# Designing a minibinder for a Heliantheae phytocyanin domain-containing protein

Our target is a phytocyanin domain-containing protein from Heliantheae.

Target sequence: MANKNLCIFILVATIVAQATWVRSEEFIVGDEKGWDLGIDYTCWLSGKEFHFNDALVFKFKPGKHNVAALPDQASLDSCALDKAIFSLRACGRNTIYLAEGENYLTSSIGDDCKKGLKLIVTAKGPRPEGSEN

Starting minibinder: MPAAEERFLGRYRDFLELLERFIEEGNFEAFERAFRLFQEYWEEETDDQEEQSFIAYLFFRVYRKYRAAKARQEAAEEASQ

Here is the predicted structure of the unmutated complex.
């Protein structure tokens, strides 16, 4: 009896997970340069259009960096890491999915944020489904 | 069996429903306290990259919803003085 309820729950969770992946583009932050100090991401951002639910993949040497999201420009400017919305594990690769609007991204490892490892990505609303017309 | 995995998934679902209820009720102090506690818990308990990304996705979205709701309430209170 309890097993039937659990099976239904798992089925629903699987359907939700599938739906969240349908309308996403994937971007490798910095391409081959990855996520590191001393890189100017202005050129990498140029010519790209970001949307809600697009994936950003951050690659770095394990233990050296991570990805943390801050709630606003003021928090990013002051590196108020105690206000982070999330802070991912420094395992060599982090993937985040963009929220609509401005995404204030940094690393909470060591002095990365104060040394300027920051990225602001503005995402538009959801991508239109396929083609079209 | 998926029962053990179900308990884990149930924790995400229950937590999100709680946070959304606090937003709907305008109980932002409770939201802020619960969000921080769960953030600390999940950051320690997960070591799967895909699970971390999914949890971050969920936290990001509910946090944005909270910020928007809080801003609307503050604007309404200022208008009514």
């Amino acid at each position: 009896m309890a097993n039937k309820n659990l099976c239904i729950f798992i089925l629903v969770a699987t359907i939700v997970a599938q739906a969240t992946w349908v309308r996403s583009e994937e971007f490798i932050v910095g391409d081959e340069k990855g996520w590191d100090l001393g890189i100017d991401y202005t050129c990498w951002l140029s010519g790209k259009e970001f949307h809600f639910n697009d994936a950003l993949v951050f690659k770095f040497k394990p233990g050296k960096h991570n990805v943390a999201a801050l709630p606003d420009q003021a928090s990013l400017d002051s590196c108020a890491l105690d206000k982070a919305i999330f802070s991912l594990r420094a395992c060599g690769r982090n993937t985040i999915y963009l929220a609509e609007g401005e995404n204030y991204l940094t690393s909470s490892i060591g002095d990365d944020c104060k040394k300027g490892l920051k990225l602001i990505v503005t995402a538009k609303g959801p991508r239109p489904e396929g083609s079209e017309n | 069996m998926p029962a053990a995995e179900e308990r884990f998934l149930g924790r995400y679902r229950d937590f999100l429903e709680l946070l959304e209820r606090f937003i709907e009720e305008g109980n932002f102090e409770a939201f802020e306290r619960a969000f921080r506690l769960f953030q600390e818990y999940w950051e320690e308990e997960t070591d799967d990259q895909e699970e971390q990304s999914f949890i971050a996705y969920l936290f990001f979205r509910v946090y944005r919803k909270y910020r928007a709701a809080k801003a609307r309430q503050e604007a309404a209170e200022e208008a009514s003085q």

Every structure and binding outcome here is a computational prediction rather than a measurement.

## L9S

We begin in the binder's first helix, where Leu9 grazes target Ala13. With serine there, computed binding goes down sharply, and the variant has no reliable placement on the target. So light a contact hardly explains this, though leucine may also support the binder's own fold.

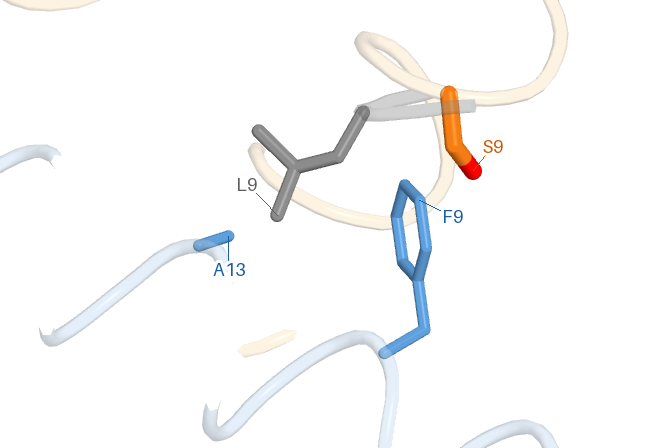
L9S on the parent's pose near target Phe9 and Ala13, with the old side chain gray, the new one orange and target residues blue. The close-ups each come from a single predicted structure, whose polar contacts are dashed; some don't hold up in repeat predictions, and the text doesn't count them.

## Q52E

In the third helix, binder Gln52 lies against target Arg89 and hydrogen-bonds to its backbone. Would glutamate suit this spot? Computed binding goes down steeply, leaving the pose uncertain. A nearby arginine, it seems, is not enough to make an acid welcome.

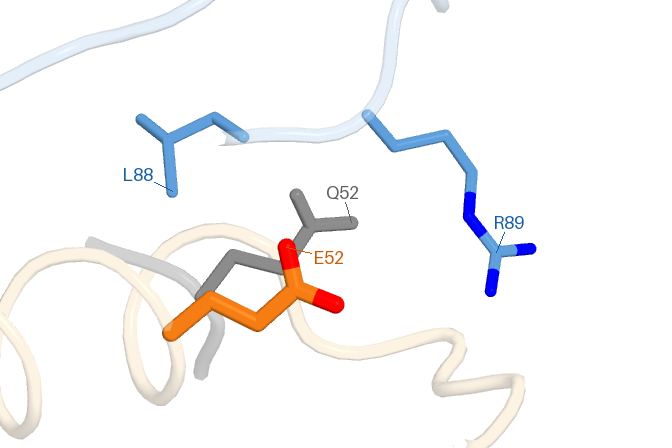
Q52E on the parent's pose, beside target Leu88 and Arg89.

## L9F + A56I

Now we enlarge two binder residues: Leu9, near target Ala13, and Ala56, which nestles against target Phe86 and Leu88. Computed binding goes far down, with no dependable complex. Isoleucine may crowd a tight spot, but either substitution could be responsible.

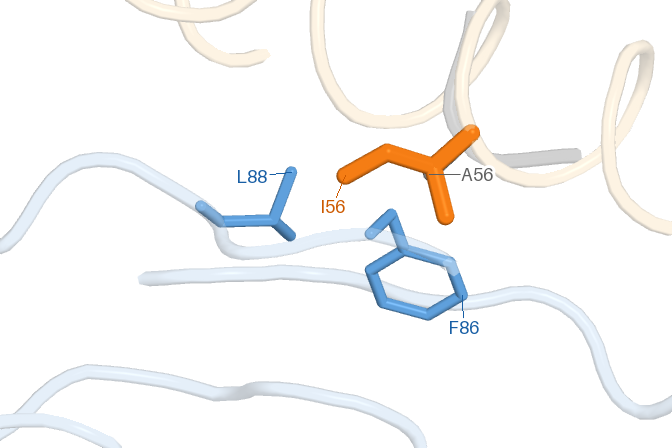
A56I on the parent's pose, with target Phe86 and Leu88.

## Q39E + A56V

Binder Gln39, in the second helix, hydrogen-bonds to the backbone of target Ala84 and Ile85. It becomes glutamate, while Ala56, against target Phe86 and Leu88, becomes valine. Computed binding goes down heavily, and docking is unresolved. Glutamate cannot donate hydrogen bonds as an amide does, and valine adds branched bulk, so both are suspects.

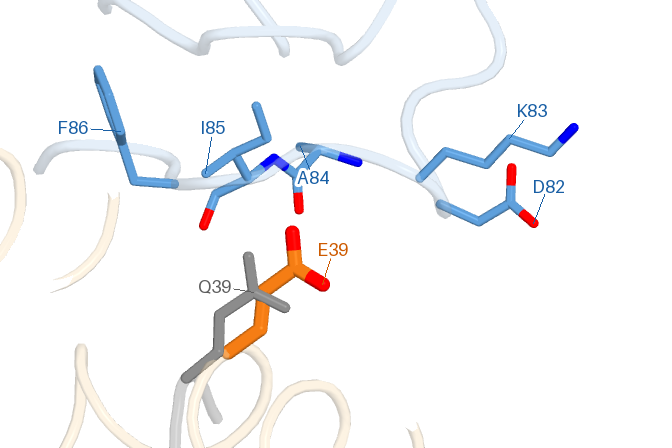
Q39E on the parent's pose, along target Asp82 to Phe86.

## F35V + Y57F

Binder Phe35 rests on target Ile85, and binder Tyr57 on target Tyr97. Shrinking the first and removing the second's hydroxyl sends computed binding far down. No trustworthy pose remains, and we cannot separate the two effects.

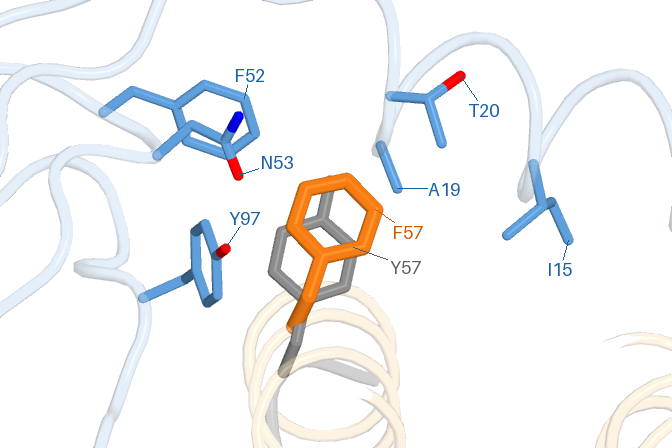
Y57F, with target residues including Ala19, Phe52 and Tyr97.

## W42Q

Trp42, in the binder's second helix, has no consistent contact with the target. With glutamine in its place, computed binding goes down sharply and the placement becomes unreliable. Contacts offer no explanation, though the ring may help brace this parent's helices.

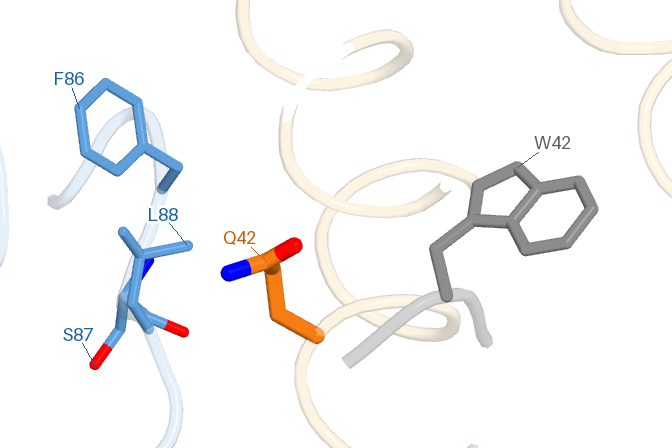
W42Q on the parent's pose, near target Phe86, Ser87 and Leu88.

## F35K

Here lysine replaces binder Phe35, the ring against target Ile85. Computed binding goes down by a wide margin, without a settled pose. A charged side chain is probably a poor partner for isoleucine, and this parent may need the ring's nonpolar bulk.

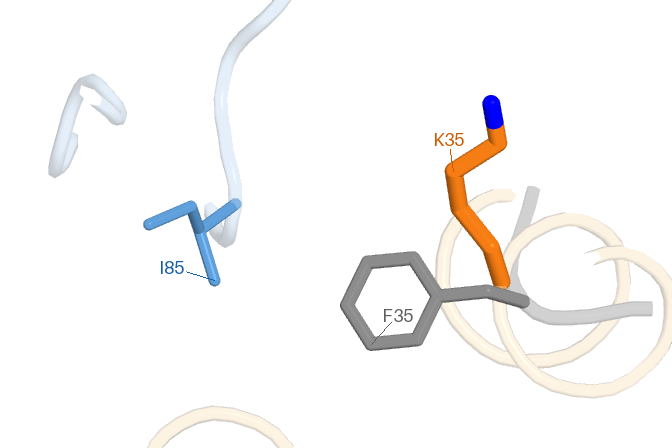
F35K on the parent's pose, next to target Ile85.

## P2N + Q52K

Binder Pro2, which makes no lasting target contact, becomes asparagine, and Gln52, bonded to the backbone of target Arg89, becomes lysine. The pair takes computed binding far down and leaves the complex ill defined. Repulsion between lysine and arginine is plausible, although Q52K is not tested alone.

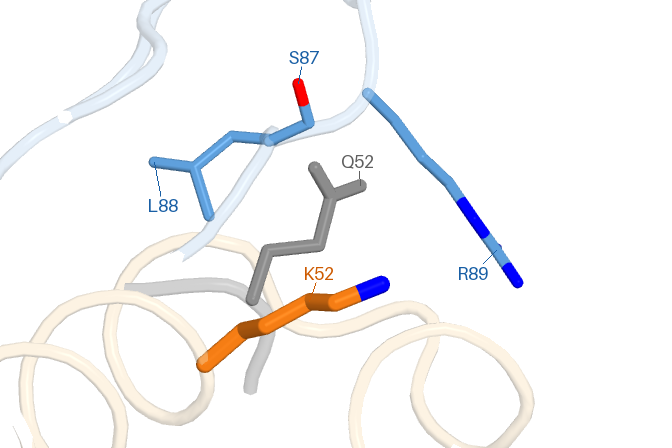
Q52K beside target Ser87, Leu88 and Arg89.

## D47S

Asp47, in the loop between the binder's second and third helices, just brushes target Arg89. With serine, computed binding goes down steeply, again without a credible pose. The negative charge may matter more than that contact suggests. But every variant so far has lost its pose, so the starting interface may simply be fragile.

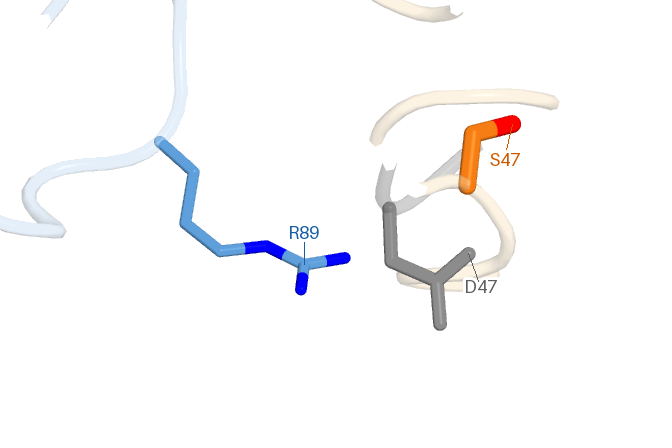
D47S near target Arg89.

## P2S + R13Q

Neither Pro2 nor Arg13, both in the binder's first helix, touches the target consistently. As they become serine and glutamine, computed binding goes down. Gln13 skims target Phe9 and binder Met1 now meets target Val16, additions that do not explain the decline.

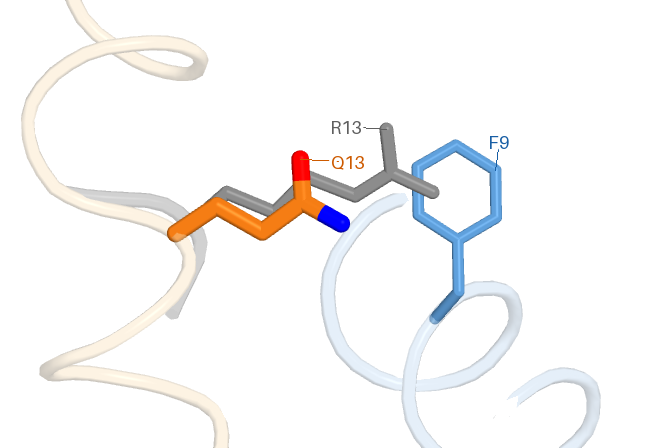
R13Q near target Phe9, with the parent overlaid on the variant's pose.

## T46V + F59L

Binder Thr46, in the loop, hydrogen-bonds through its backbone to target Arg89, while Phe59, in the third helix, grazes target Ile85. We substitute valine and leucine, and computed binding goes up. This variant becomes the parent.

Val46 keeps the bond, which needs no side-chain hydroxyl, and Leu59 lightly touches target Ile85 and Phe86. The smaller, flexible leucine may fit this nonpolar patch better, but the credit belongs to the pair.

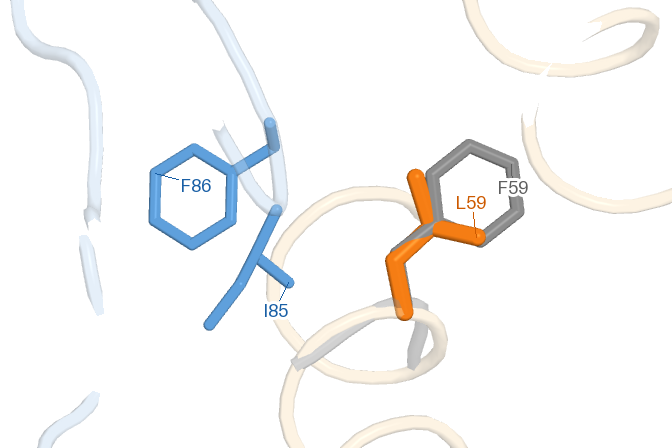
F59L by target Ile85 and Phe86, with the previous parent overlaid on the variant's pose.

## E43D + Q49M

In this parent, binder Glu43 hydrogen-bonds to the backbone of target Ser87 and, through its own backbone, to target Arg89. Binder Gln49 sits against target Cys91. With aspartate and methionine, respectively, computed binding goes down.

Met49 keeps its contact and Asp43 still holds Arg89, but the Ser87 bond disappears, as does a backbone bond from binder Glu44 to Arg89. Aspartate may be too short, though methionine could contribute too.

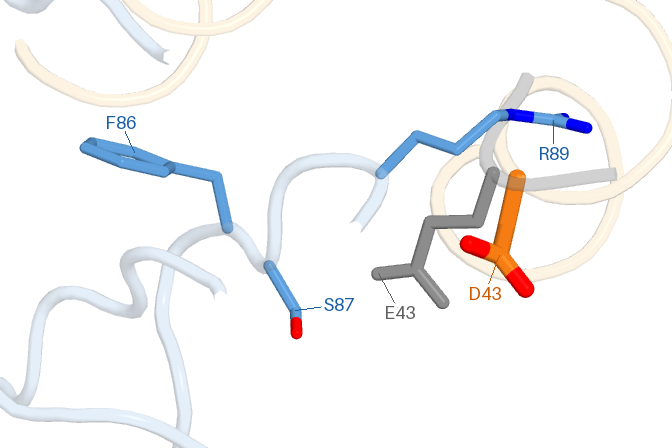
E43D, with target Phe86, Ser87 and Arg89.

## F60D + Y63F

In the third helix, binder Phe60 lies among target Ala69, Ile85, Phe86, Ala99 and Asn103, and Tyr63 leans on target Pro71 and Ile85. They become aspartate and phenylalanine. Computed binding holds about level, and we keep the parent.

Phe63 preserves its contacts, but Asp60 retains only Phe86, and binder Arg64 loses its bond to target Glu100. New contacts may compensate: binder Glu24 with target Ile8, binder Arg61 with target Ala99, and binder Arg67 with the backbone of target Pro71.

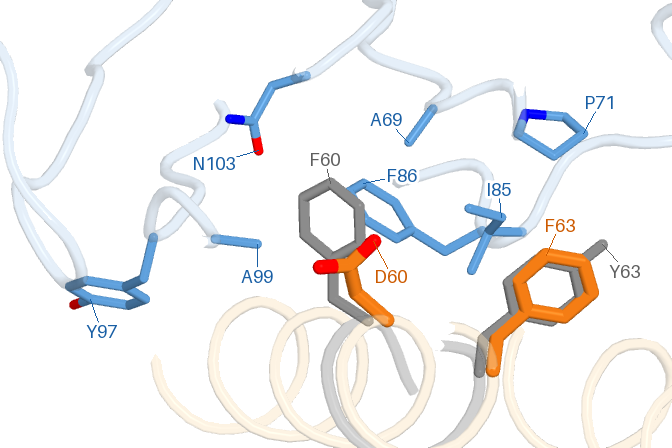
F60D + Y63F among target residues including Ala69, Pro71, Ile85 and Phe86.

## L16M + Q39I

Binder Leu16, in the first helix against target Val12, becomes methionine. Gln39, bonded to the backbone of target Ala84 and Ile85, becomes isoleucine. Computed binding goes far down, and no convincing pose emerges. Isoleucine cannot make those bonds, so both variants at 39 suggest the amide matters, though neither isolates it.

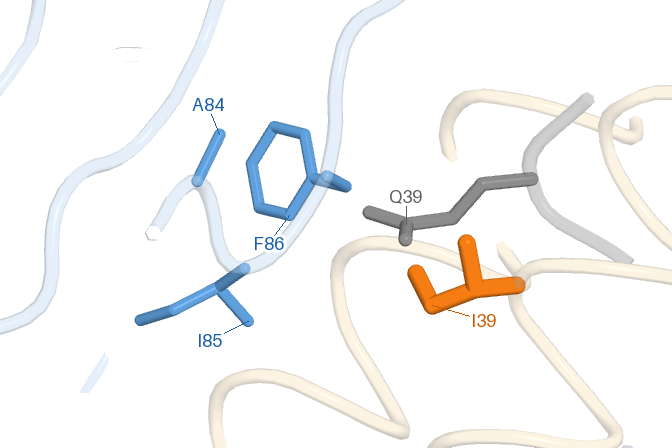
Q39I facing target Ala84, Ile85 and Phe86.

## Y57F + F60W

Binder Tyr57 now touches target Ala19 and Tyr97 and hydrogen-bonds to the Ala19 backbone, while Phe60 occupies the patch around target Phe86. With phenylalanine at 57 and tryptophan at 60, computed binding goes down.

Phe57 keeps only its nonpolar contact with Ala19. Trp60 reaches farther, to target Ile96 and Leu105. The lost contacts at 57 or strain from the larger ring may outweigh that extra reach.

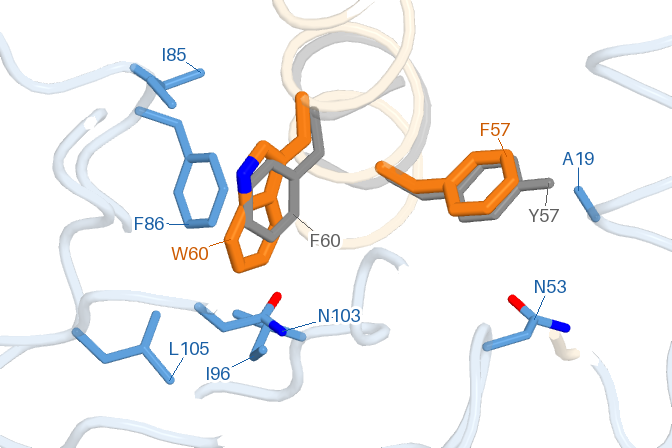
F60W + Y57F, with target residues including Ala19, Phe86, Ile96 and Leu105.

## M1P + Y57M

Binder Met1 lightly brushes target Ala19 and Tyr97, the residues Tyr57 engages. Proline goes in at 1 and methionine at 57. Computed binding goes up, and we carry both forward.

Pro1 makes no persistent contact, while Met57 lies against both Ala19 and Tyr97 without the hydrogen bond. That bond therefore looks dispensable. A flexible side chain may fit between these two residues better than a ring, although proline may also help.

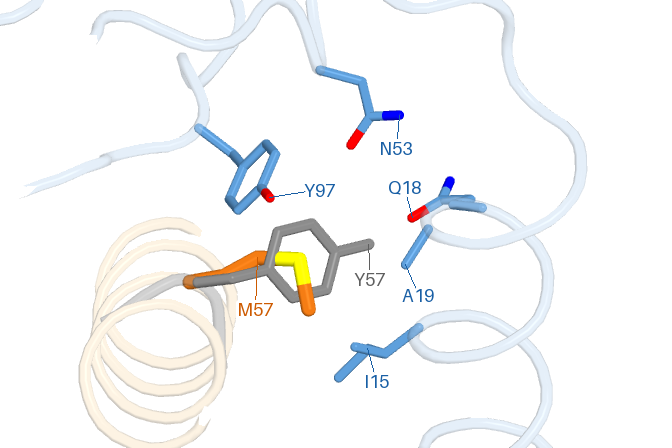
Y57M among target Ile15, Gln18, Ala19, Asn53 and Tyr97.

## W42Q

We return to binder Trp42, which in the current parent presses against target Leu88. Glutamine replaces it, and this time computed binding goes up, giving us a new parent.

Gln42 lightly touches target Phe86 through Arg89. Binder Gln52 gains contact with target Leu88 and binder Glu17 with target Val12, while binder Phe35 leaves target Ile85. Removing the bulky ring may let the helices settle differently. The same substitution was very costly in the starting design, so its effect appears to depend on the intervening changes.

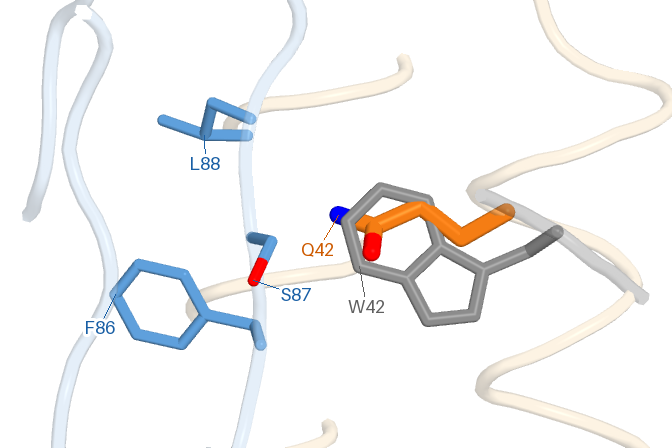
W42Q alongside target Phe86, Ser87 and Leu88.

## D48S + Q52E

Asp48, in the binder's loop, has no regular target partner. Binder Gln52 lies against target Leu88 and Arg89 and bonds to the Arg89 backbone. With serine at 48 and glutamate at 52, computed binding goes down sharply.

Yet Glu52 keeps those contacts and adds a salt bridge to Arg89, Ser48 bonds to Arg89 through its backbone, and binder Phe35 regains target Ile85. Meanwhile, binder Leu9 and Glu17 lose target Val16 and Val12, respectively. Partly burying a charge may cost more than the bridge repays, which would also fit Q52E alone.

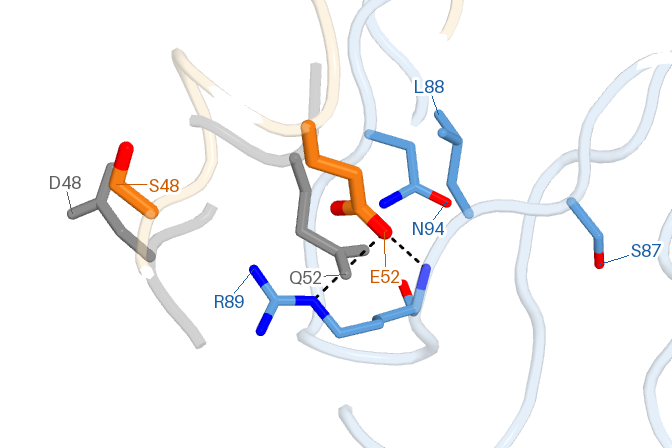
Q52E + D48S, with target Ser87, Leu88, Arg89 and Asn94.

## R64K

Binder Arg64, in the third helix, hydrogen-bonds to the backbone of target Glu100 and Glu102. Lysine preserves the charge, and computed binding goes down. Lys64 keeps the Glu102 bond and touches target Ala99, but loses Glu100. Arginine's broad guanidinium group probably spans the two sites in a way lysine cannot.

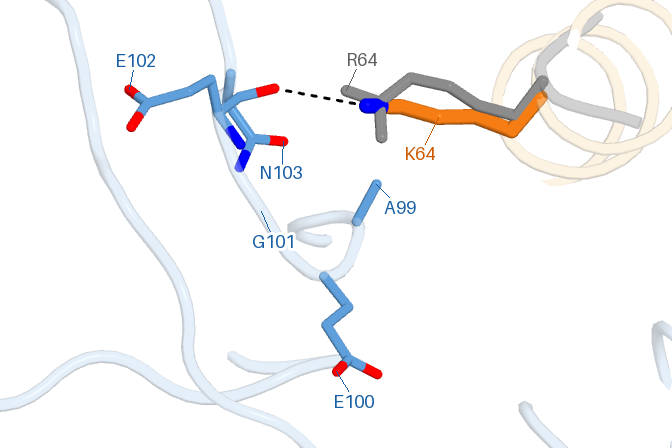
R64K beside target Ala99 through Asn103.

## What this target wants

The best design carries M1P + W42Q + T46V + Y57M + F59L. Its computed binding is far above that of the starting design, and its interface is predicted with confidence.

Final minibinder: PPAAEERFLGRYRDFLELLERFIEEGNFEAFERAFRLFQEYQEEEVDDQEEQSFIAMLLFRVYRKYRAAKARQEAAEEASQ

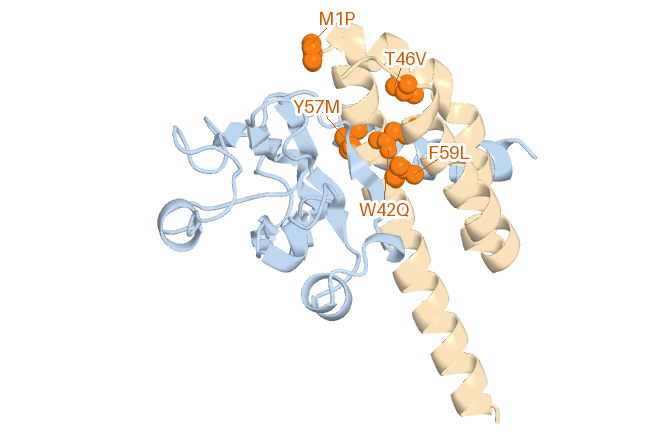
The final complex, with the target pale blue, the binder pale orange and side chains that differ from the start as orange spheres.

The predictions favor a binder that combines nonpolar contact with hydrogen bonds to the target's backbone. Along target residues 84 to 89, that means neutral amides at binder 39 and 52. Around target Arg89, they favor keeping Glu43 and Val46, which bond through their backbones, and Asp47, which ends up in a salt bridge. Binder 64 prefers arginine for the backbone of target Glu100 and Glu102.

On the nonpolar side, the favored design has a small alanine at binder 56 against target Phe86, methionine at 57 between target Ala19 and Tyr97, and leucine at 59. Rings at binder 60 and 63 cover the area around target Ile85, though the variant with Asp60 and Phe63 fares about as well. Binder Leu9, Glu17 and Glu20 line the target's N-terminal helix.

The predictions argue against charge at binder 52, lysine at 35 or 64, and serine at 9 or 47. Paired substitutions also cast doubt on branched side chains at 56, phenylalanine at 57 and shortening Glu43. Glutamine at 42 is favored only in the later background, so each substitution needs judging in the parent that will carry it.